A tryptophan on a strand of bacterial inosose isomerase lies within the site considered here, which mixes leucines with polar and charged loop residues. The binder is a 64-residue miniprotein that meets this site with two helices and nearby loops.

Target sequence: MINNNSKEHVLMFRSLDPGAIGVTAPFEQSMDWAVKYGFEGISFPVGYALEKGVACVKEAFASRNLKPSVFGLSVDYRSDDAAFRNTFPQLATEAACAAQAGVTRCSTWVLPGRKEMSDSDYFNLLKVRLGECARVLAGHGIRLGLEFLGPKTLRQSLGLAADGLYSAERMLDLVAAIGVPGTGLLLDAWHWHTSGGTTAVFSTLSNELVVDVHVNDAPAGLSLDELIDNKRCLPGATGVIDLAGFADGLRKIGYDGPVAVEPFSEELNALPDEQAVSVTAQALSKYF

Starting binder: MPYRSSPLTEQTKHEIRALLDDFAPDATFEDMFDFLEYRFGRDVNKEGREQIKEMVREFLEKRK

In silico complex, binder last:
Amino acid sequence: MINNNSKEHVLMFRSLDPGAIGVTAPFEQSMDWAVKYGFEGISFPVGYALEKGVACVKEAFASRNLKPSVFGLSVDYRSDDAAFRNTFPQLATEAACAAQAGVTRCSTWVLPGRKEMSDSDYFNLLKVRLGECARVLAGHGIRLGLEFLGPKTLRQSLGLAADGLYSAERMLDLVAAIGVPGTGLLLDAWHWHTSGGTTAVFSTLSNELVVDVHVNDAPAGLSLDELIDNKRCLPGATGVIDLAGFADGLRKIGYDGPVAVEPFSEELNALPDEQAVSVTAQALSKYF
Amino acid sequence: MPYRSSPLTEQTKHEIRALLDDFAPDATFEDMFDFLEYRFGRDVNKEGREQIKEMVREFLEKRK
């Protein structure tokens, strides 16, 4: 007798982030291009959905067989306490909207430090503020992904000491301190590379620890210490970032979320919008 | 369609002002604008992106 236990496999999927590639076309046009060029999802426009009505936007996704993949955290957790408290209440409204549309992922970038604040005080500030955000999101079935920012040139431009919260390992310490199930990383191949990461990090990761993924490449001919945060390439353009190893690592941990291209390329951003979507899809499909 | 159709909000302006104060004294216009535009400009219209640029210019003028 054969016991056949089939389970639905949820696999990582290609997602379009129109803003990351310079697309300014209306959202519905971006969805049509996502379908045309083989993307399985697109970033969820929470502000647009609140204005137009979430039911209308949900139907627009369903009619195209597109997944709403991720939205960005809008709460100002980076400024003073008043700014945090004034912007925090909107999160419940945004989370409810996103959850109604089937979105389970929210992400934000995290500065590696703050001038004139100790690393310990900064870590505790983030733990409190991002912890409050993570709890509201989790109450709506939404995971918060935290992006460490790896480039040394960025830390230098911010006047920060050599230490800080700029690696996967250090960000995982914050995730653990927050202690909200489902909270994890936005794992960006660029920040992984610029922080000196290797595929060894995937032995410490799991699907439950990775919320969102960005991919790109780095310009050739520069050292790690010379790479500039807003000057990247399409995936595979130079081969400087080990994207084959990165993609294999994600598969091995069973990552089941979106993968989007964030190339910060002036050349790409200067293309007509549809062409930018097309070349991005081609680059992404090499690895995913 | 309001996607990327809005200027900067007062919330975003406040956040940008706080971040500008965090840059090193020798950070250039491009260091500041490129970081802010990529982090905040993705969700605003052309006028909003010009507002970010002007905020950086005004900040640098006040440093002189």

All structures and binding changes here are computed by modelling each variant's interface, and none is measured. Substitutions are always in the binder.

Binder E15 forms a salt bridge with target R78, F35 rests against target W109, L111 and L154, and R39 touches target W109 while pairing with D229. Is the E15K, F35W, R39Q variant a stronger binder than the starting design?

Prediction: No, far weaker. No reliable bound structure emerges. Losing salt bridges and crowding a hydrophobic patch are both plausible causes.

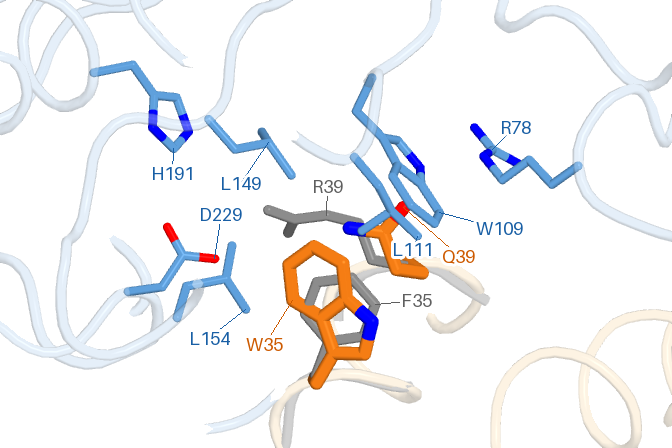
R39Q and F35W are overlaid on the earlier pose near target W109, L154 and D229, with old side chains gray, new ones orange and target residues blue. Dashes in these pictures mark polar contacts in a single prediction; the text follows the consensus of the predictions, so the two can differ.

In a binder loop, F23 lies against target S157 and L158, and A24 shares a backbone hydrogen bond with S157. If we introduce F23A and A24P along with R39Q, should we expect the binder to improve?

Prediction: No, expect a steep decline. The binder's placement becomes uncertain. Alanine lacks the ring, proline lacks a backbone NH and glutamine lacks the charge, so any of them could contribute.

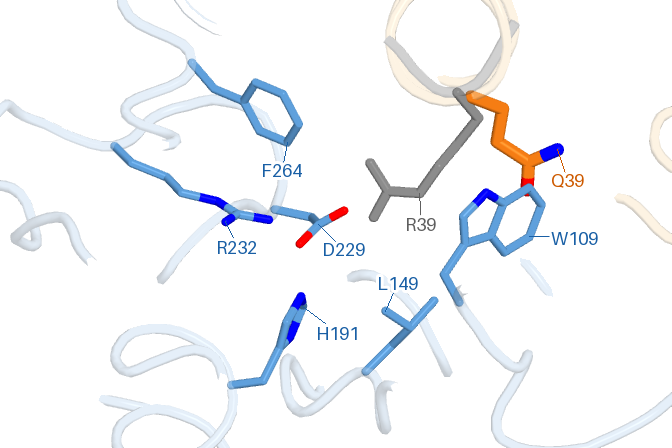
R39Q is overlaid on the earlier pose beside target W109, D229 and R232.

What is the verdict on F23M, replacing the ring against target S157 and L158, together with A27D, at a loop position that only grazes S157?

Prediction: Strongly detrimental. The complex cannot be modelled with confidence. Flexible methionine may replace the ring poorly, or the loop may not tolerate the added charge.

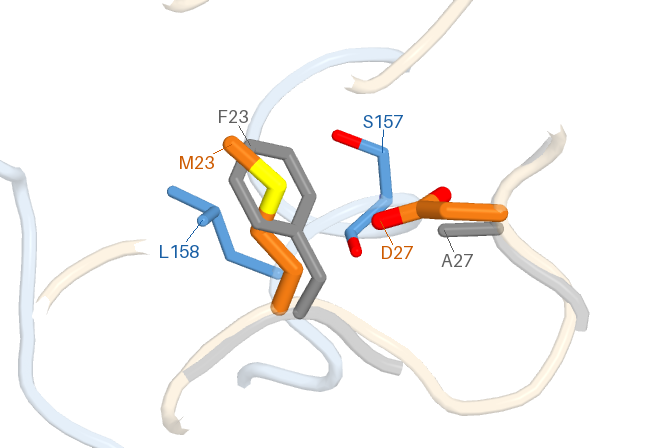
F23M and A27D appear on the earlier pose with target S157 and L158.

Binder N-to-C order places D34 in the second helix, where it hydrogen bonds to target N230, and R42 in the following loop, where it touches target G19 and forms salt bridges with D17 and E262. Is the D34N, R42Q variant a stronger binder?

Prediction: Yes, stronger, and both substitutions carry forward. N34 keeps the hydrogen bond, Q42 lies against target G19 and A20, and binder Y3 gains contact with target P26. The lost salt bridges seem dispensable, perhaps because they scarcely repay the cost of stripping water from the charges.

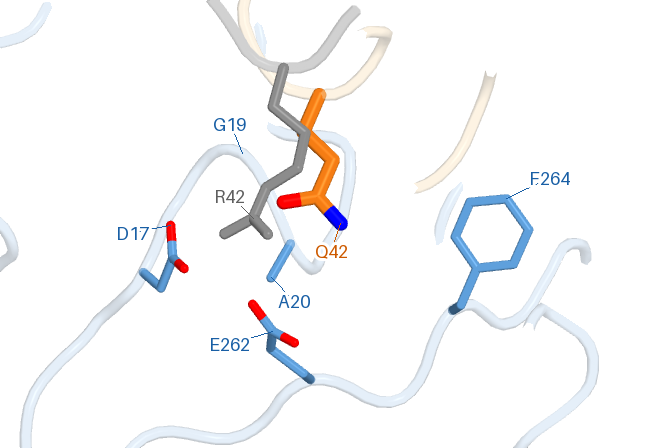
R42Q is shown with target D17, G19, A20 and E262.

Binder R4, in the opening loop, touches target T24 and hydrogen bonds to the V23 backbone, while L19, in the first helix, touches target L111. If we introduce R4Q and L19Q with the loop substitution F23P, should we expect improvement?

Prediction: No, expect a large decline. No dependable contacts can be read. Making L19 polar and removing the F23 ring may both cost hydrophobic packing.

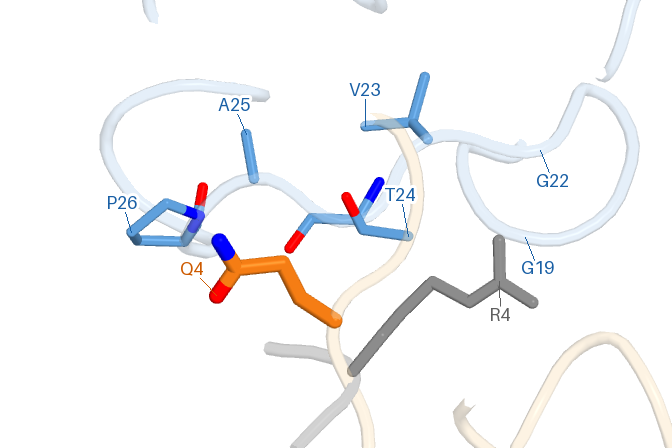
R4Q is laid onto the earlier pose near target V23 and T24.

What is the verdict on R4V with F23M, changing the binder's contacts at target V23 and T24 and at S157 and L158?

Prediction: Strongly detrimental. V4 touches target T24 but loses the hydrogen bond, and M23 only brushes target K115, S157 and L158. The binder shifts, giving up contacts with target P26, S79 and L111, which suggests that one or both original side chains help hold it in place.

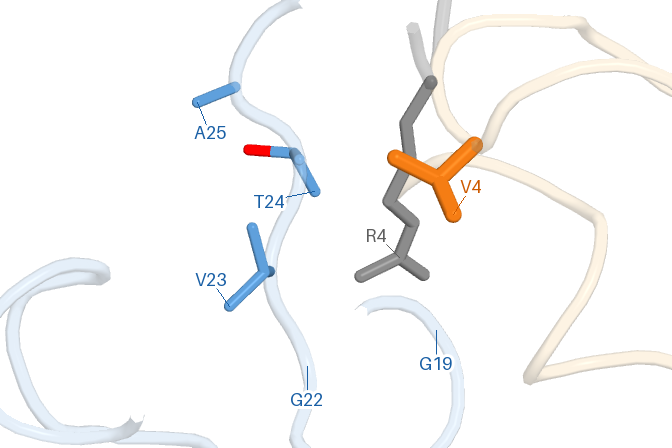
R4V is shown beside target G19, V23 and T24.

Binder F35 sits among target W109, L111, L149 and L154, and Q42 against target G19 and A20. Is the F35W, Q42Y variant a stronger binder than the best design so far?

Prediction: No, far weaker. There is no trustworthy arrangement to inspect. Both side chains grow, so crowding is a reasonable guess.

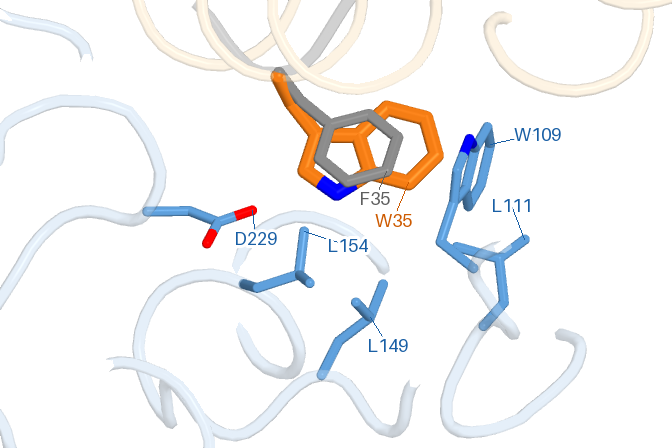
F35W is shown among target W109, L111, L149 and L154.

Binder F23 and D31 both touch target S157, while F35 meets the leucines around target W109. If we introduce F23T, D31T and F35M, should we expect improvement?

Prediction: No, expect a sharp decline. The binding geometry is unresolved. Two aromatic rings disappear, and branched threonine at position 31 may also unsettle the second helix.

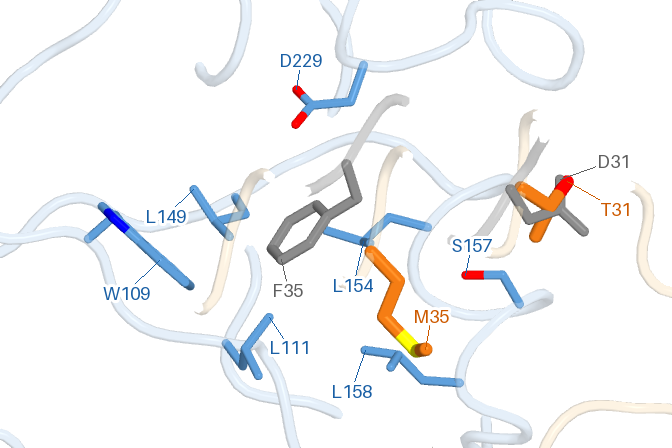
F35M and D31T are shown with target W109, L154, S157 and L158.

Binder H14, on the first helix, skims target D76, S79, D80 and A83. R39 now lies along target W109 and L149 and pairs with E147 and D229. What is the verdict on H14F with R39Y?

Prediction: Strongly detrimental. No convincing complex results. Tyrosine cannot form arginine's salt bridges, a likely cost, although H14F may share the blame.

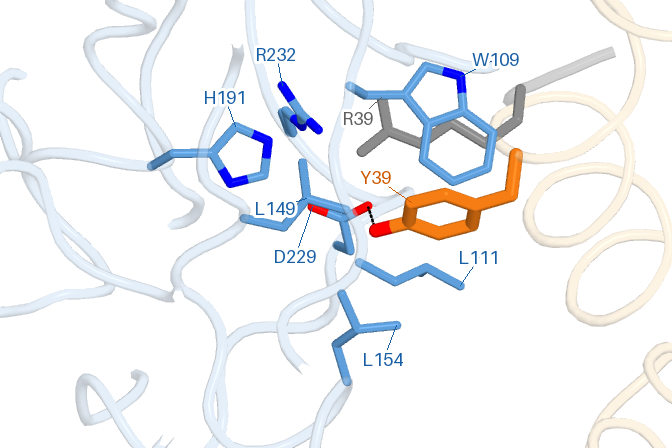
R39Y is shown near target W109, L149, D229 and R232.

Binder R4 hydrogen bonds to the target's V23 backbone, N34 does so to target N230, and Y38 leans on target F264. Is the R4S, N34Q, Y38K variant a stronger binder?

Prediction: No, far weaker. The new contacts are uncertain. Lysine gives up aromatic packing, and the changed lengths at positions 4 and 34 could break their hydrogen bonds.

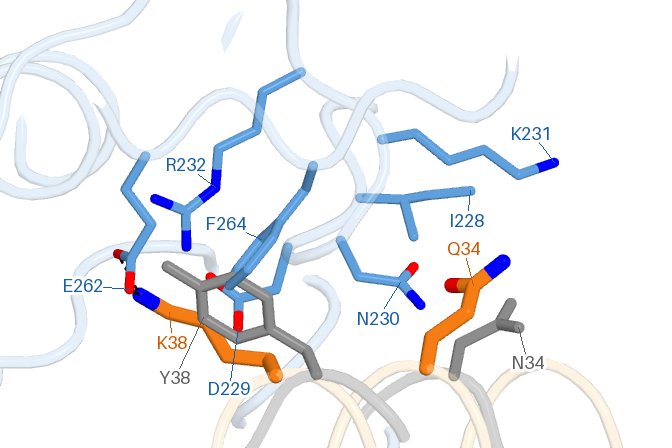
Y38K and N34Q are shown with target N230, R232 and F264.

Binder Q11, on the first helix, touches target T87 and hydrogen bonds to the S74 backbone. F23 meets target L158, and R39 pairs with target D229. Should we expect Q11N, F23L and R39F to improve the binder?

Prediction: No, expect a large decline. The binder finds no well-defined position. Hydrophobic character alone may be insufficient at positions 23 and 39, and asparagine may fall short of target S74.

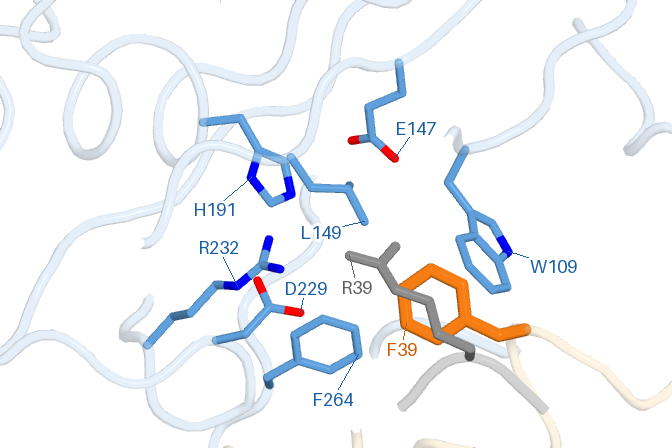
R39F is shown among target W109, E147, L149 and D229.

Binder D22, on the first helix, pairs with target R114 but lies near the like charge of E116. Binder F33 makes no lasting target contact. What is the verdict on D22E with F33W?

Prediction: Beneficial, and both are kept. E22 retains the salt bridge, lies along target R114 and hydrogen bonds to the K115 backbone. W33 just grazes target N230, to which binder E37 gains a hydrogen bond. Glutamate's longer reach may suit R114 while avoiding E116, but its effect is not separated from that of W33.

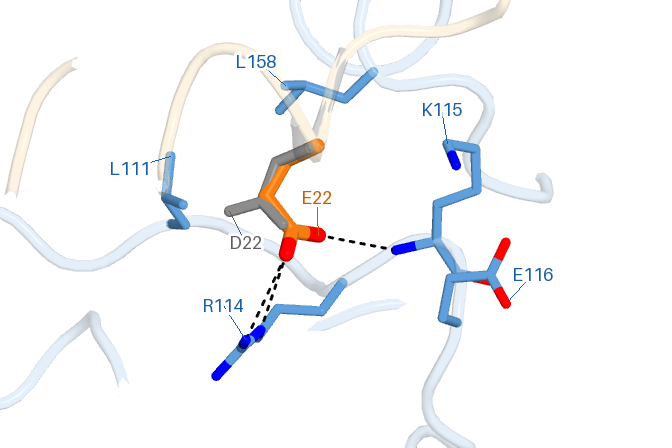
D22E is shown beside target R114, K115 and E116.

Binder Q11 bonds to the target's S74 backbone, E15 pairs with target R78 beside D76, and Q42 now bonds to the target's G19 backbone. Is the Q11R, E15I, Q42P variant stronger than the best design so far?

Prediction: No, weaker. R11 keeps the old contacts and adds a hydrogen bond to target Q90. I15 and P42 still touch target D76 and G19, respectively, but lose the salt bridge and the hydrogen bond, which probably outweighs the gain.

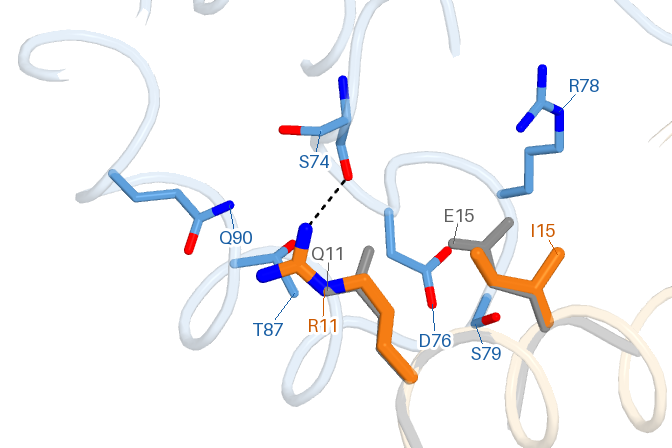
Q11R and E15I are shown with target S74, D76, R78 and Q90.

Binder Y3 now only brushes target T24, F35 covers target W109 and its neighboring leucines, and R39 touches W109 and pairs with target D229. If we introduce Y3F, F35L and R39K, should we expect improvement?

Prediction: Yes, improvement is expected, and all three carry forward. F3 settles against target P18 and F27, while L35 keeps only target L154. K39 preserves the salt bridge and lies along target W109 and L149. Dropping the hydroxyl may suit F3's nonpolar neighbors, and lysine still offers a charge on a hydrocarbon stem, but no single substitution can claim the gain.

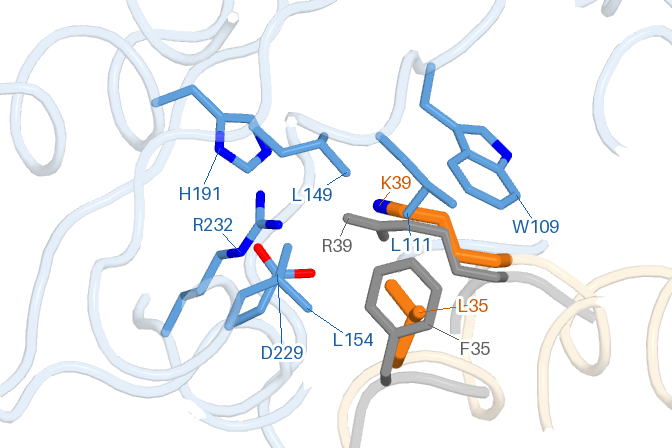
R39K and F35L are shown among target W109, L149, L154 and D229.

Binder A24 bonds backbone to backbone with target S157, and F40, on the second helix, rests on target W109. What is the verdict on A24E with F40Y?

Prediction: Detrimental. Both interactions survive, E24 adds packing against target S157 and G159, and binder Q42 gains a hydrogen bond to the target's A20 backbone. Binder E22 loses its packing against target R114, but the contacts do not clearly explain the decline.

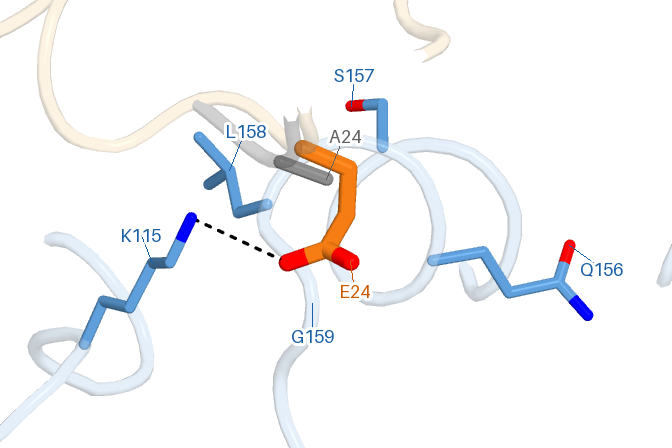
A24E is shown near target K115, S157 and G159.

The best design overall carries Y3F, D22E, F33W, D34N, F35L, R39K and R42Q. Its interface is confidently modelled, and it is predicted to bind far better than the start.

Final binder: MPFRSSPLTEQTKHEIRALLDEFAPDATFEDMWNLLEYKFGQDVNKEGREQIKEMVREFLEKRK

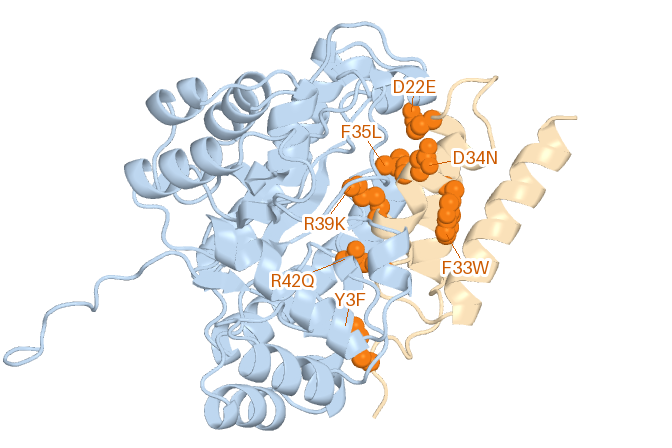
The whole final complex shows the target in pale blue and the binder in pale orange, with side chains that differ from the start as orange spheres.

Because substitutions always come in groups, the lessons for individual positions are inferences. Around target W109, the predictions favor a long, positive side chain at binder position 39 that reaches target D229, flanked by leucine or phenylalanine at 35 and phenylalanine at 40. They favor phenylalanine at 23 against target S157 and L158, with the backbone of position 24 free to hydrogen bond.

Elsewhere they favor binder glutamates at 15 and 22 facing target R78 and R114, neutral amides at 11, 34 and 42, arginine at 4, and aromatic rings at 3 and 38 against target F27 and F264. They argue against replacing F23 or R4, removing the charge at 39, or placing tryptophan at 35, since every variant that does so is predicted to bind far more weakly.